# A nanobody against a Bacteroidota phosphoesterase

The target is a calcineurin-like phosphoesterase domain-containing protein from Bacteroidota.

Target sequence: MIAGKTKFLCLNTNALESDYSNPVPDFSFIEQERQKDITRFEQTVVVMHARPTSDQFNNNVASVFQYSIKQFPNLLYCTNGHDHIYQKEDIFKDGIIYYGTPNIGKRQFLIFTITKDHYTHELVSY

Starting nanobody, numbered sequentially along the chain: QVQLVESGGGLVQVGGSLRLSCVVSGSDINLYAVGWYRQAPGKRREMVADINFLGRTYYAGSVKGRFTISRDNAKKTSYLQMNNVKPEDTGVYYCRLVTGRVYWGQGTQVTVSS

A model of the two together, with the target as the first chain:
Amino acid sequence: MIAGKTKFLCLNTNALESDYSNPVPDFSFIEQERQKDITRFEQTVVVMHARPTSDQFNNNVASVFQYSIKQFPNLLYCTNGHDHIYQKEDIFKDGIIYYGTPNIGKRQFLIFTITKDHYTHELVSY
Amino acid sequence: QVQLVESGGGLVQVGGSLRLSCVVSGSDINLYAVGWYRQAPGKRREMVADINFLGRTYYAGSVKGRFTISRDNAKKTSYLQMNNVKPEDTGVYYCRLVTGRVYWGQGTQVTVSS
């Protein structure tokens, strides 16, 4: 999905949904999305279910996943659901921050503001 | 301080061949995508060729079968072999490295003369 010049790469990363016909993460899909409309986006945000290192991520391919998404231009940040708590971590020590989103039961949500080459985030409590 | 320096451009006759090089300093290229783009006067910069971190290649339809992208990770270098060049291949050729950030070289001029 492209909004303005930003590609939102939405990935299934829950290994419990993996099977012989539907690998998770689907690296063929990731590569297809990298090539699709390659000149129409200048920055990237990855949205996923389970984050790398989580128990529902296929951690045998974590480093391939890391490098696959870093082939996208100006990867700003990653965000994941699943864990239901606010988290902020540079998982691979490469400057790419993974943001875990809180669940609605904590009366919190994240706002990301994306500009050219930059982003900010805010955890809002209500 | 990642720098990309293109070389190998110049004047080439229609039907001729030319090999462009892109040397990267300040980073290796082992795990990153490298691309070649070109820009003719008054036109937008367009993708010519791309090679992913595993060596899979992609080409614009206008150059497929004539151009070959390759990489030599030990030399931190990508090559664009241009065969059977046409007048429409004239332009400034830019190397692109993607590491989660995008880096561009300053470009090398290719001019195809009849």

All structures and binding outcomes here are computer predictions, and none was measured.

## CDR1 and CDR2

The first trial paired the binder edits Tyr32 to Lys and Phe53 to Ser, and the predicted interaction suffered badly. In the starting design, the initial baseline, Tyr32 grazed the target's Gln71, while Phe53 lay against target Tyr67 and Gln71 and made a backbone hydrogen bond to the latter. The variant had no reliable docked structure. Losing aromatic surface may have mattered, but neither edit was isolated.

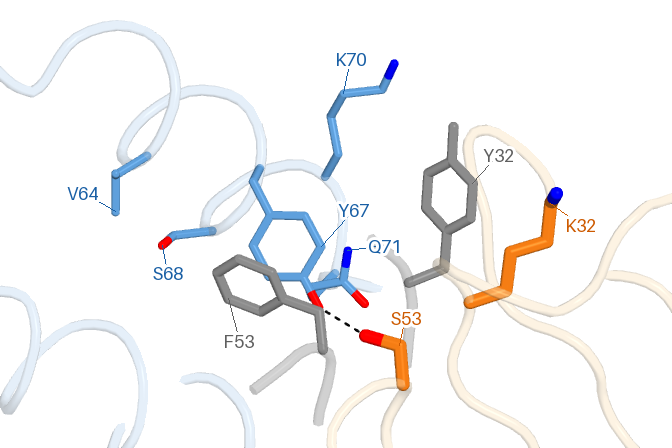
Tyr32 to Lys and Phe53 to Ser near target Tyr67 and Gln71, with old side chains gray, new ones orange and target residues blue. The close-ups each come from a single predicted structure, whose polar contacts are dashed; the text follows the consensus of the predictions, so the two can differ.

Next came Arg56 to Tyr in CDR2, which improved predicted binding and entered the baseline. Neither side chain touched the target consistently, so the contacts do not explain the gain.

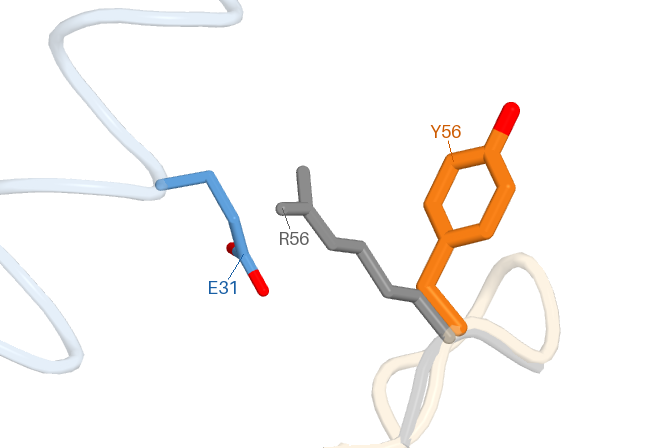
Arg56 to Tyr, with target Glu31.

## The CDR3 backbone and the middle of CDR2

With Gly100 to Trp, predicted binding came out far weaker than the baseline's. The backbone of this CDR3 glycine had hydrogen-bonded to the backbones of target Lys70, Asn74 and Leu75, whereas the variant could not be placed with confidence. Glycine permits close approach and unusual backbone angles, which a larger residue probably prevents.

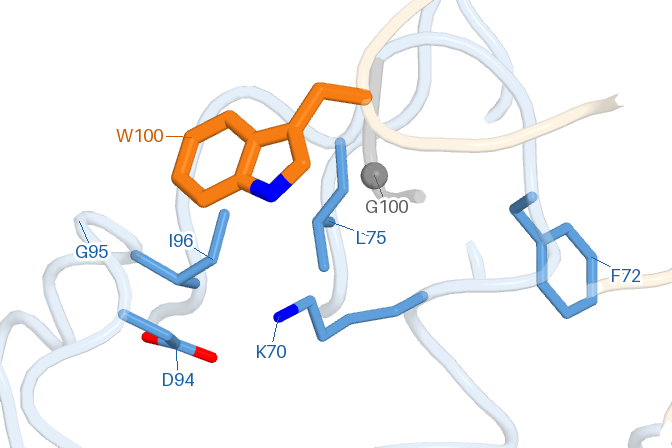
Gly100 to Trp, with target Lys70, Phe72 and Leu75.

Under Asn52 to Ser, modelled binding was better, and the edit was kept. Asn52 had rested against target Glu31 and hydrogen-bonded to it; serine only brushed target Glu31, Arg34 and Gln71. The binder's Val102 also lost its packing against target Asn74. These losses do not explain an improvement, though a smaller residue may have let CDR2 settle more comfortably.

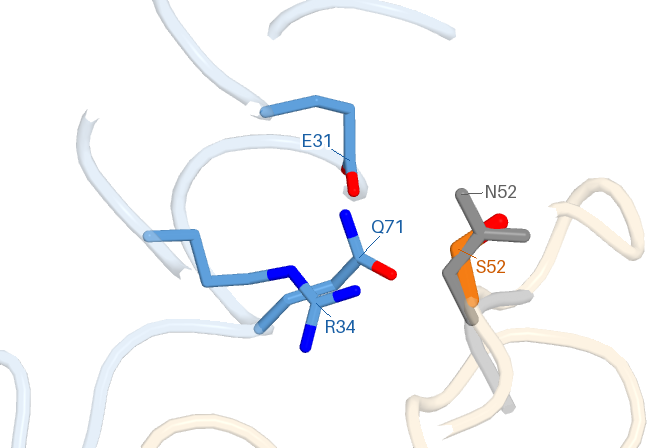
Asn52 to Ser, with target Glu31, Arg34 and Gln71.

In the variant combining Val98 to Glu and Gly100 to Asp, the predicted interaction was greatly weakened. Val98 had nestled against target Gln71 and Phe72, close to Gly100's backbone bonds, and no dependable complex remained. Burying carboxylates is costly, but so, apparently, was replacing the glycine, and this trial could not separate the effects.

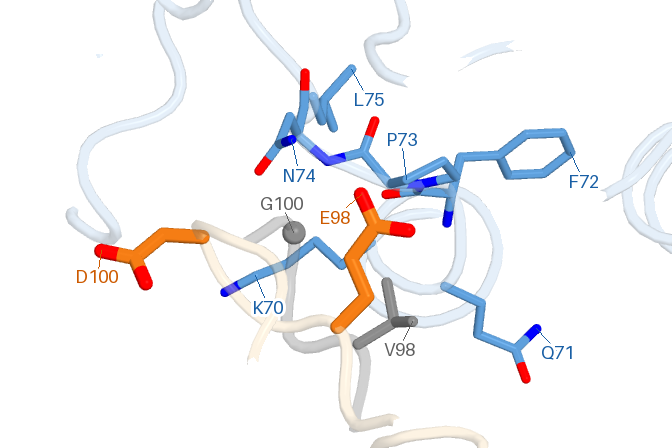
Val98 to Glu and Gly100 to Asp laid onto the earlier design's pose, with target Lys70 through Leu75.

When Ser52 to Asn and Thr99 to Glu were made together, the binder was expected to bind worse. Asn52 recovered its contacts with target Glu31, and Glu99 formed a salt bridge with target Lys70, which threonine had only skimmed. Binder Val102 regained its packing against target Asn74, while binder Met47 left target Ile38. Undoing the earlier serine edit could account for the decline, leaving the salt bridge's own value unknown.

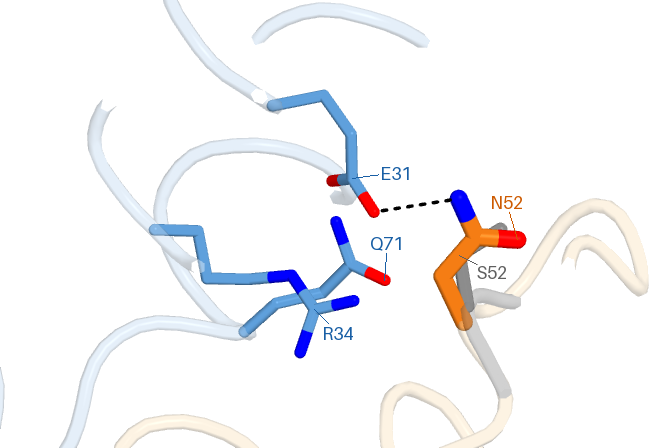
Ser52 to Asn, with target Glu31, Arg34 and Gln71.

The predicted interaction also suffered with Ile51 to Leu. Isoleucine had no stable target contact, and leucine just reached target Arg34. The binder's Ser52 and Tyr56 gained contacts with target Glu31, but its Met47 and Phe53 lost theirs with target Ile38 and Ser68, respectively. Moving the side chain's branch point may have shifted CDR2, trading away useful packing.

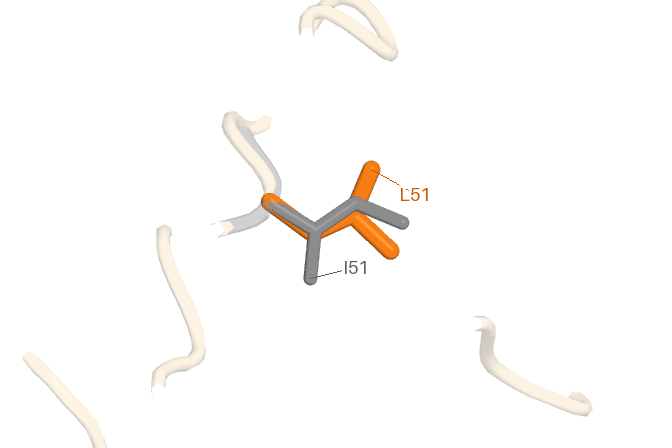
Ile51 to Leu, with no target residue close enough to draw.

## CDR3 and the target's loops

The next trial made Val102 to Ala, which sharply worsened predicted binding. Valine had leaned on target Pro73 and made a backbone hydrogen bond to target Asn74; alanine kept only a faint touch with each. Binder Phe53 also lost target Ser68. In this baseline, the smaller side chain apparently left CDR3 poorly seated.

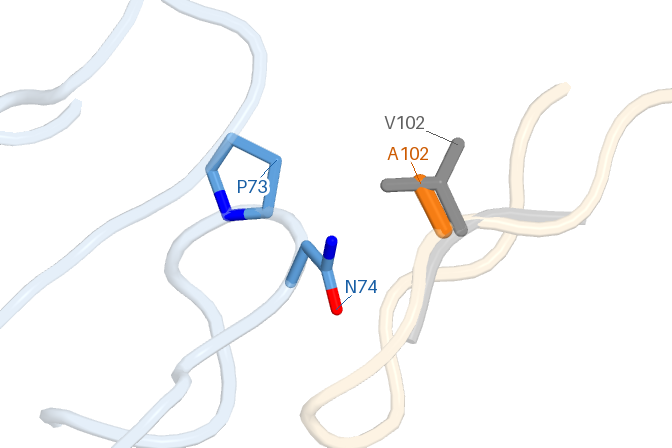
Val102 to Ala, with target Pro73 and Asn74.

With Arg96 to Leu, computed binding came out far below the baseline's. Arginine had only grazed target Ile38 and Pro73, whereas leucine pressed against Ile38. Binder Leu31, Tyr37 and Trp104 gained contacts, but binder Tyr32, Ala33 and Met47 lost their packing against target Tyr67, Gln71 and Ile38, respectively. Such scattered changes suggest that the arginine helped set the binder's overall fit.

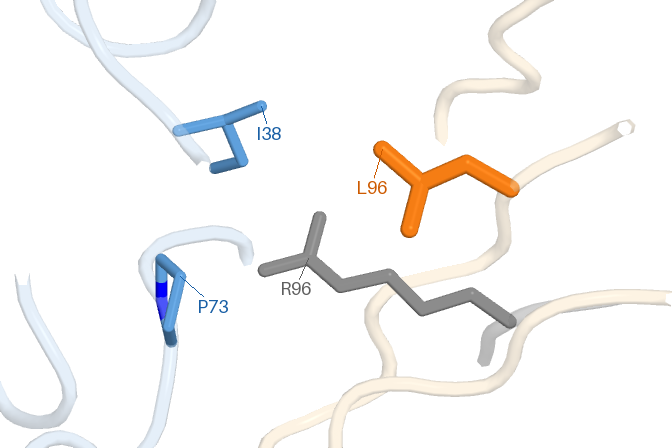
Arg96 to Leu, with target Ile38 and Pro73.

Under Asp50 to Pro together with Val98 to Leu, predicted binding was much worse. Asp50 had formed a salt bridge with target Arg34 and a hydrogen bond to target Gln35, and Val98 had fitted against target Gln71 and Phe72. No credible pose emerged. Proline cannot supply those polar bonds, and leucine may have crowded its site; either could be responsible.

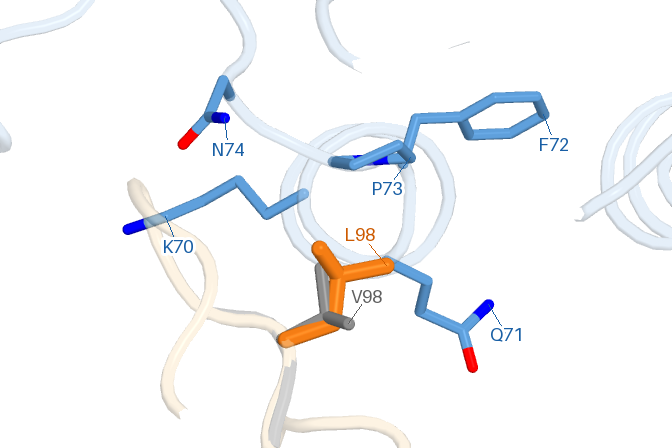
Val98 to Leu laid onto the earlier design's pose, with target Lys70 through Asn74.

## Across the three CDRs

In the variant with Tyr32 to Ala and Val102 to Ala, the modelled interaction was strengthened, and both edits joined the baseline. Position 32 gave up its contact with target Tyr67, and binder Phe53 lost target Ser68. Yet Ala102 now kept valine's packing against target Pro73 and its backbone bond to target Asn74. Since Val102 to Ala alone had fared badly, removing the tyrosine evidently changed its effect, perhaps by letting the loops sit closer. Tyr32 to Ala was never tried alone.

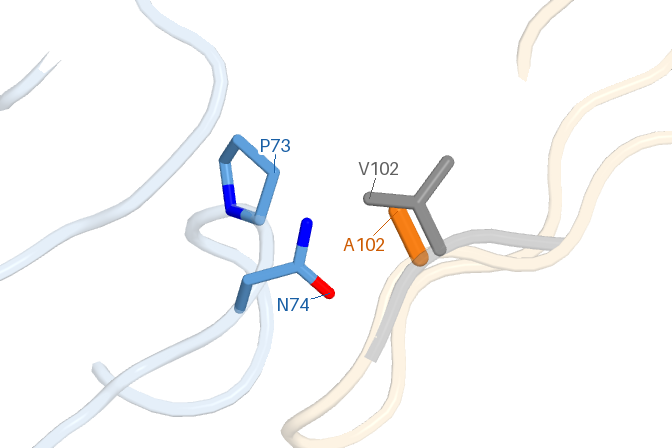
Val102 to Ala, with target Pro73 and Asn74.

Once Asp50 to Asn and Phe53 to Tyr were made, the binder was expected to bind far worse. The baseline's contacts from these positions, to target Arg34 and Gln35 and to target Tyr67 and Gln71, gave way to an uncertain pose. Asparagine lacks the charge for a salt bridge, and tyrosine adds a hydroxyl that needs room and a partner. Their separate costs are unknown.

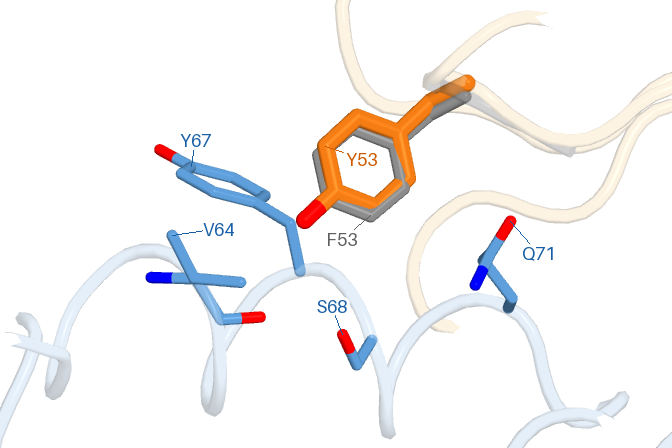
Phe53 to Tyr laid onto the earlier design's pose, with target Val64, Tyr67, Ser68 and Gln71.

The predicted interaction suffered heavily with Ala33 to Ser plus Arg96 to Phe. Position 33 exchanged packing against target Gln71 for a backbone hydrogen bond, and Phe96 settled against target Ile38, which arginine had only brushed. Among other rearrangements, binder Met47 lost target Ile38, and binder Asp50 lost its bond to target Gln35. The resemblance to the Leu96 variant suggests that a hydrophobic residue here disturbs the fit, although Ser33 may have contributed.

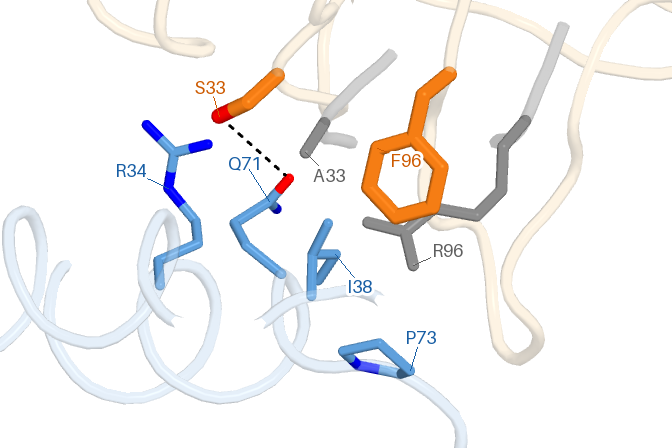
Ala33 to Ser and Arg96 to Phe, with target Arg34, Ile38, Gln71 and Pro73.

## Around the target's Tyr67, Gln71 and Phe72

Another trial made Val98 to Arg, which greatly worsened predicted binding. Where valine had tucked against target Gln71 and Phe72, arginine yielded no trustworthy complex. A long, charged side chain probably could not fit this snug site.

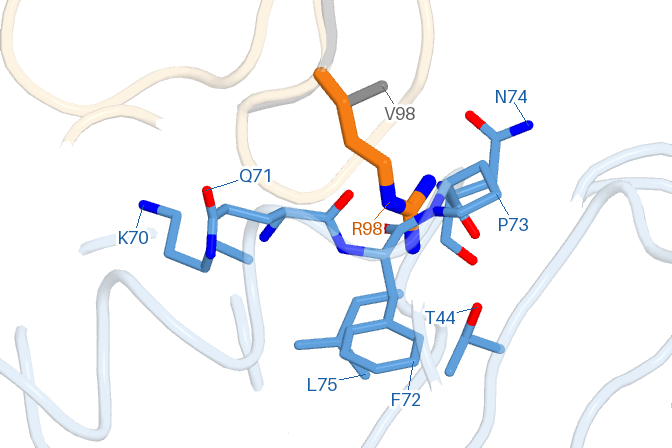
Val98 to Arg laid onto the earlier design's pose, with target Thr44 and Lys70 through Leu75.

With Leu31 to Met in CDR1, predicted binding came out about equal, and the baseline stayed. Both side chains lay against target Tyr67, suggesting that its ring accepts either of these similarly sized hydrophobic partners.

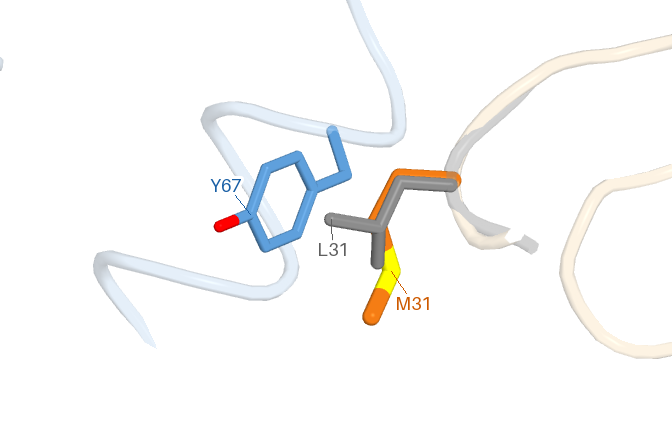
Leu31 to Met, with target Tyr67.

Under Val98 to Ala, computed binding was worse. Alanine kept valine's contact with target Gln71 but not with target Phe72. Binder Gly100 lost its backbone bond to target Asn74, and binder Arg96 came near the like-charged target Arg34. Valine's size and shape seem to help hold CDR3 in place.

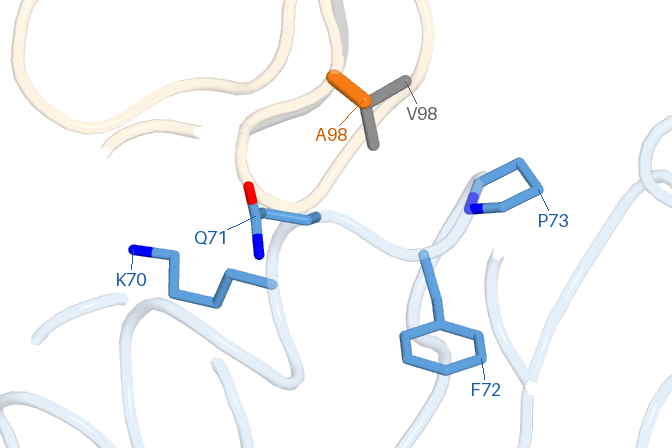
Val98 to Ala, with target Lys70 through Pro73.

## What the target wants from a binder

The best design carried Tyr32 to Ala, Asn52 to Ser, Arg56 to Tyr and Val102 to Ala. It was predicted to bind far better than the start, with a confidently modelled interface.

Its sequence: QVQLVESGGGLVQVGGSLRLSCVVSGSDINLAAVGWYRQAPGKRREMVADISFLGYTYYAGSVKGRFTISRDNAKKTSYLQMNNVKPEDTGVYYCRLVTGRAYWGQGTQVTVSS

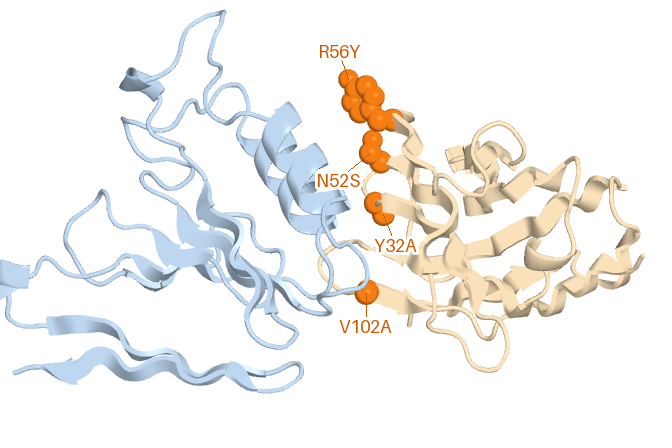
The final complex, with the target pale blue, the binder pale orange and side chains that differ from the start as orange spheres.

The predictions favor a close-fitting CDR3: glycine at binder position 100 for backbone bonds to target Lys70, Asn74 and Leu75, and valine at 98 against target Gln71 and Phe72. Alanine at 102 suited target Pro73 and Asn74 only alongside alanine at 32.

On the target's helices, the favored binder sets Phe53 against Tyr67 and Gln71, Ala33 against Gln71, and leucine or methionine at 31 against Tyr67. Its Asp50 pairs with target Arg34 and Gln35, and its Tyr58 hydrogen-bonds to target Glu31. Asp50, Phe53 and Ala33 were changed only in paired edits, so their individual importance remains inferred. The framework's Tyr37 and Met47 cover target Thr39 and Ile38.

Away from the firm contacts, the predictions prefer binder Ile51, Ser52, Tyr56 and Arg96. They argue against adding a side chain at 100, resizing or charging 98, or making 96 hydrophobic, even when an edit creates an attractive new contact.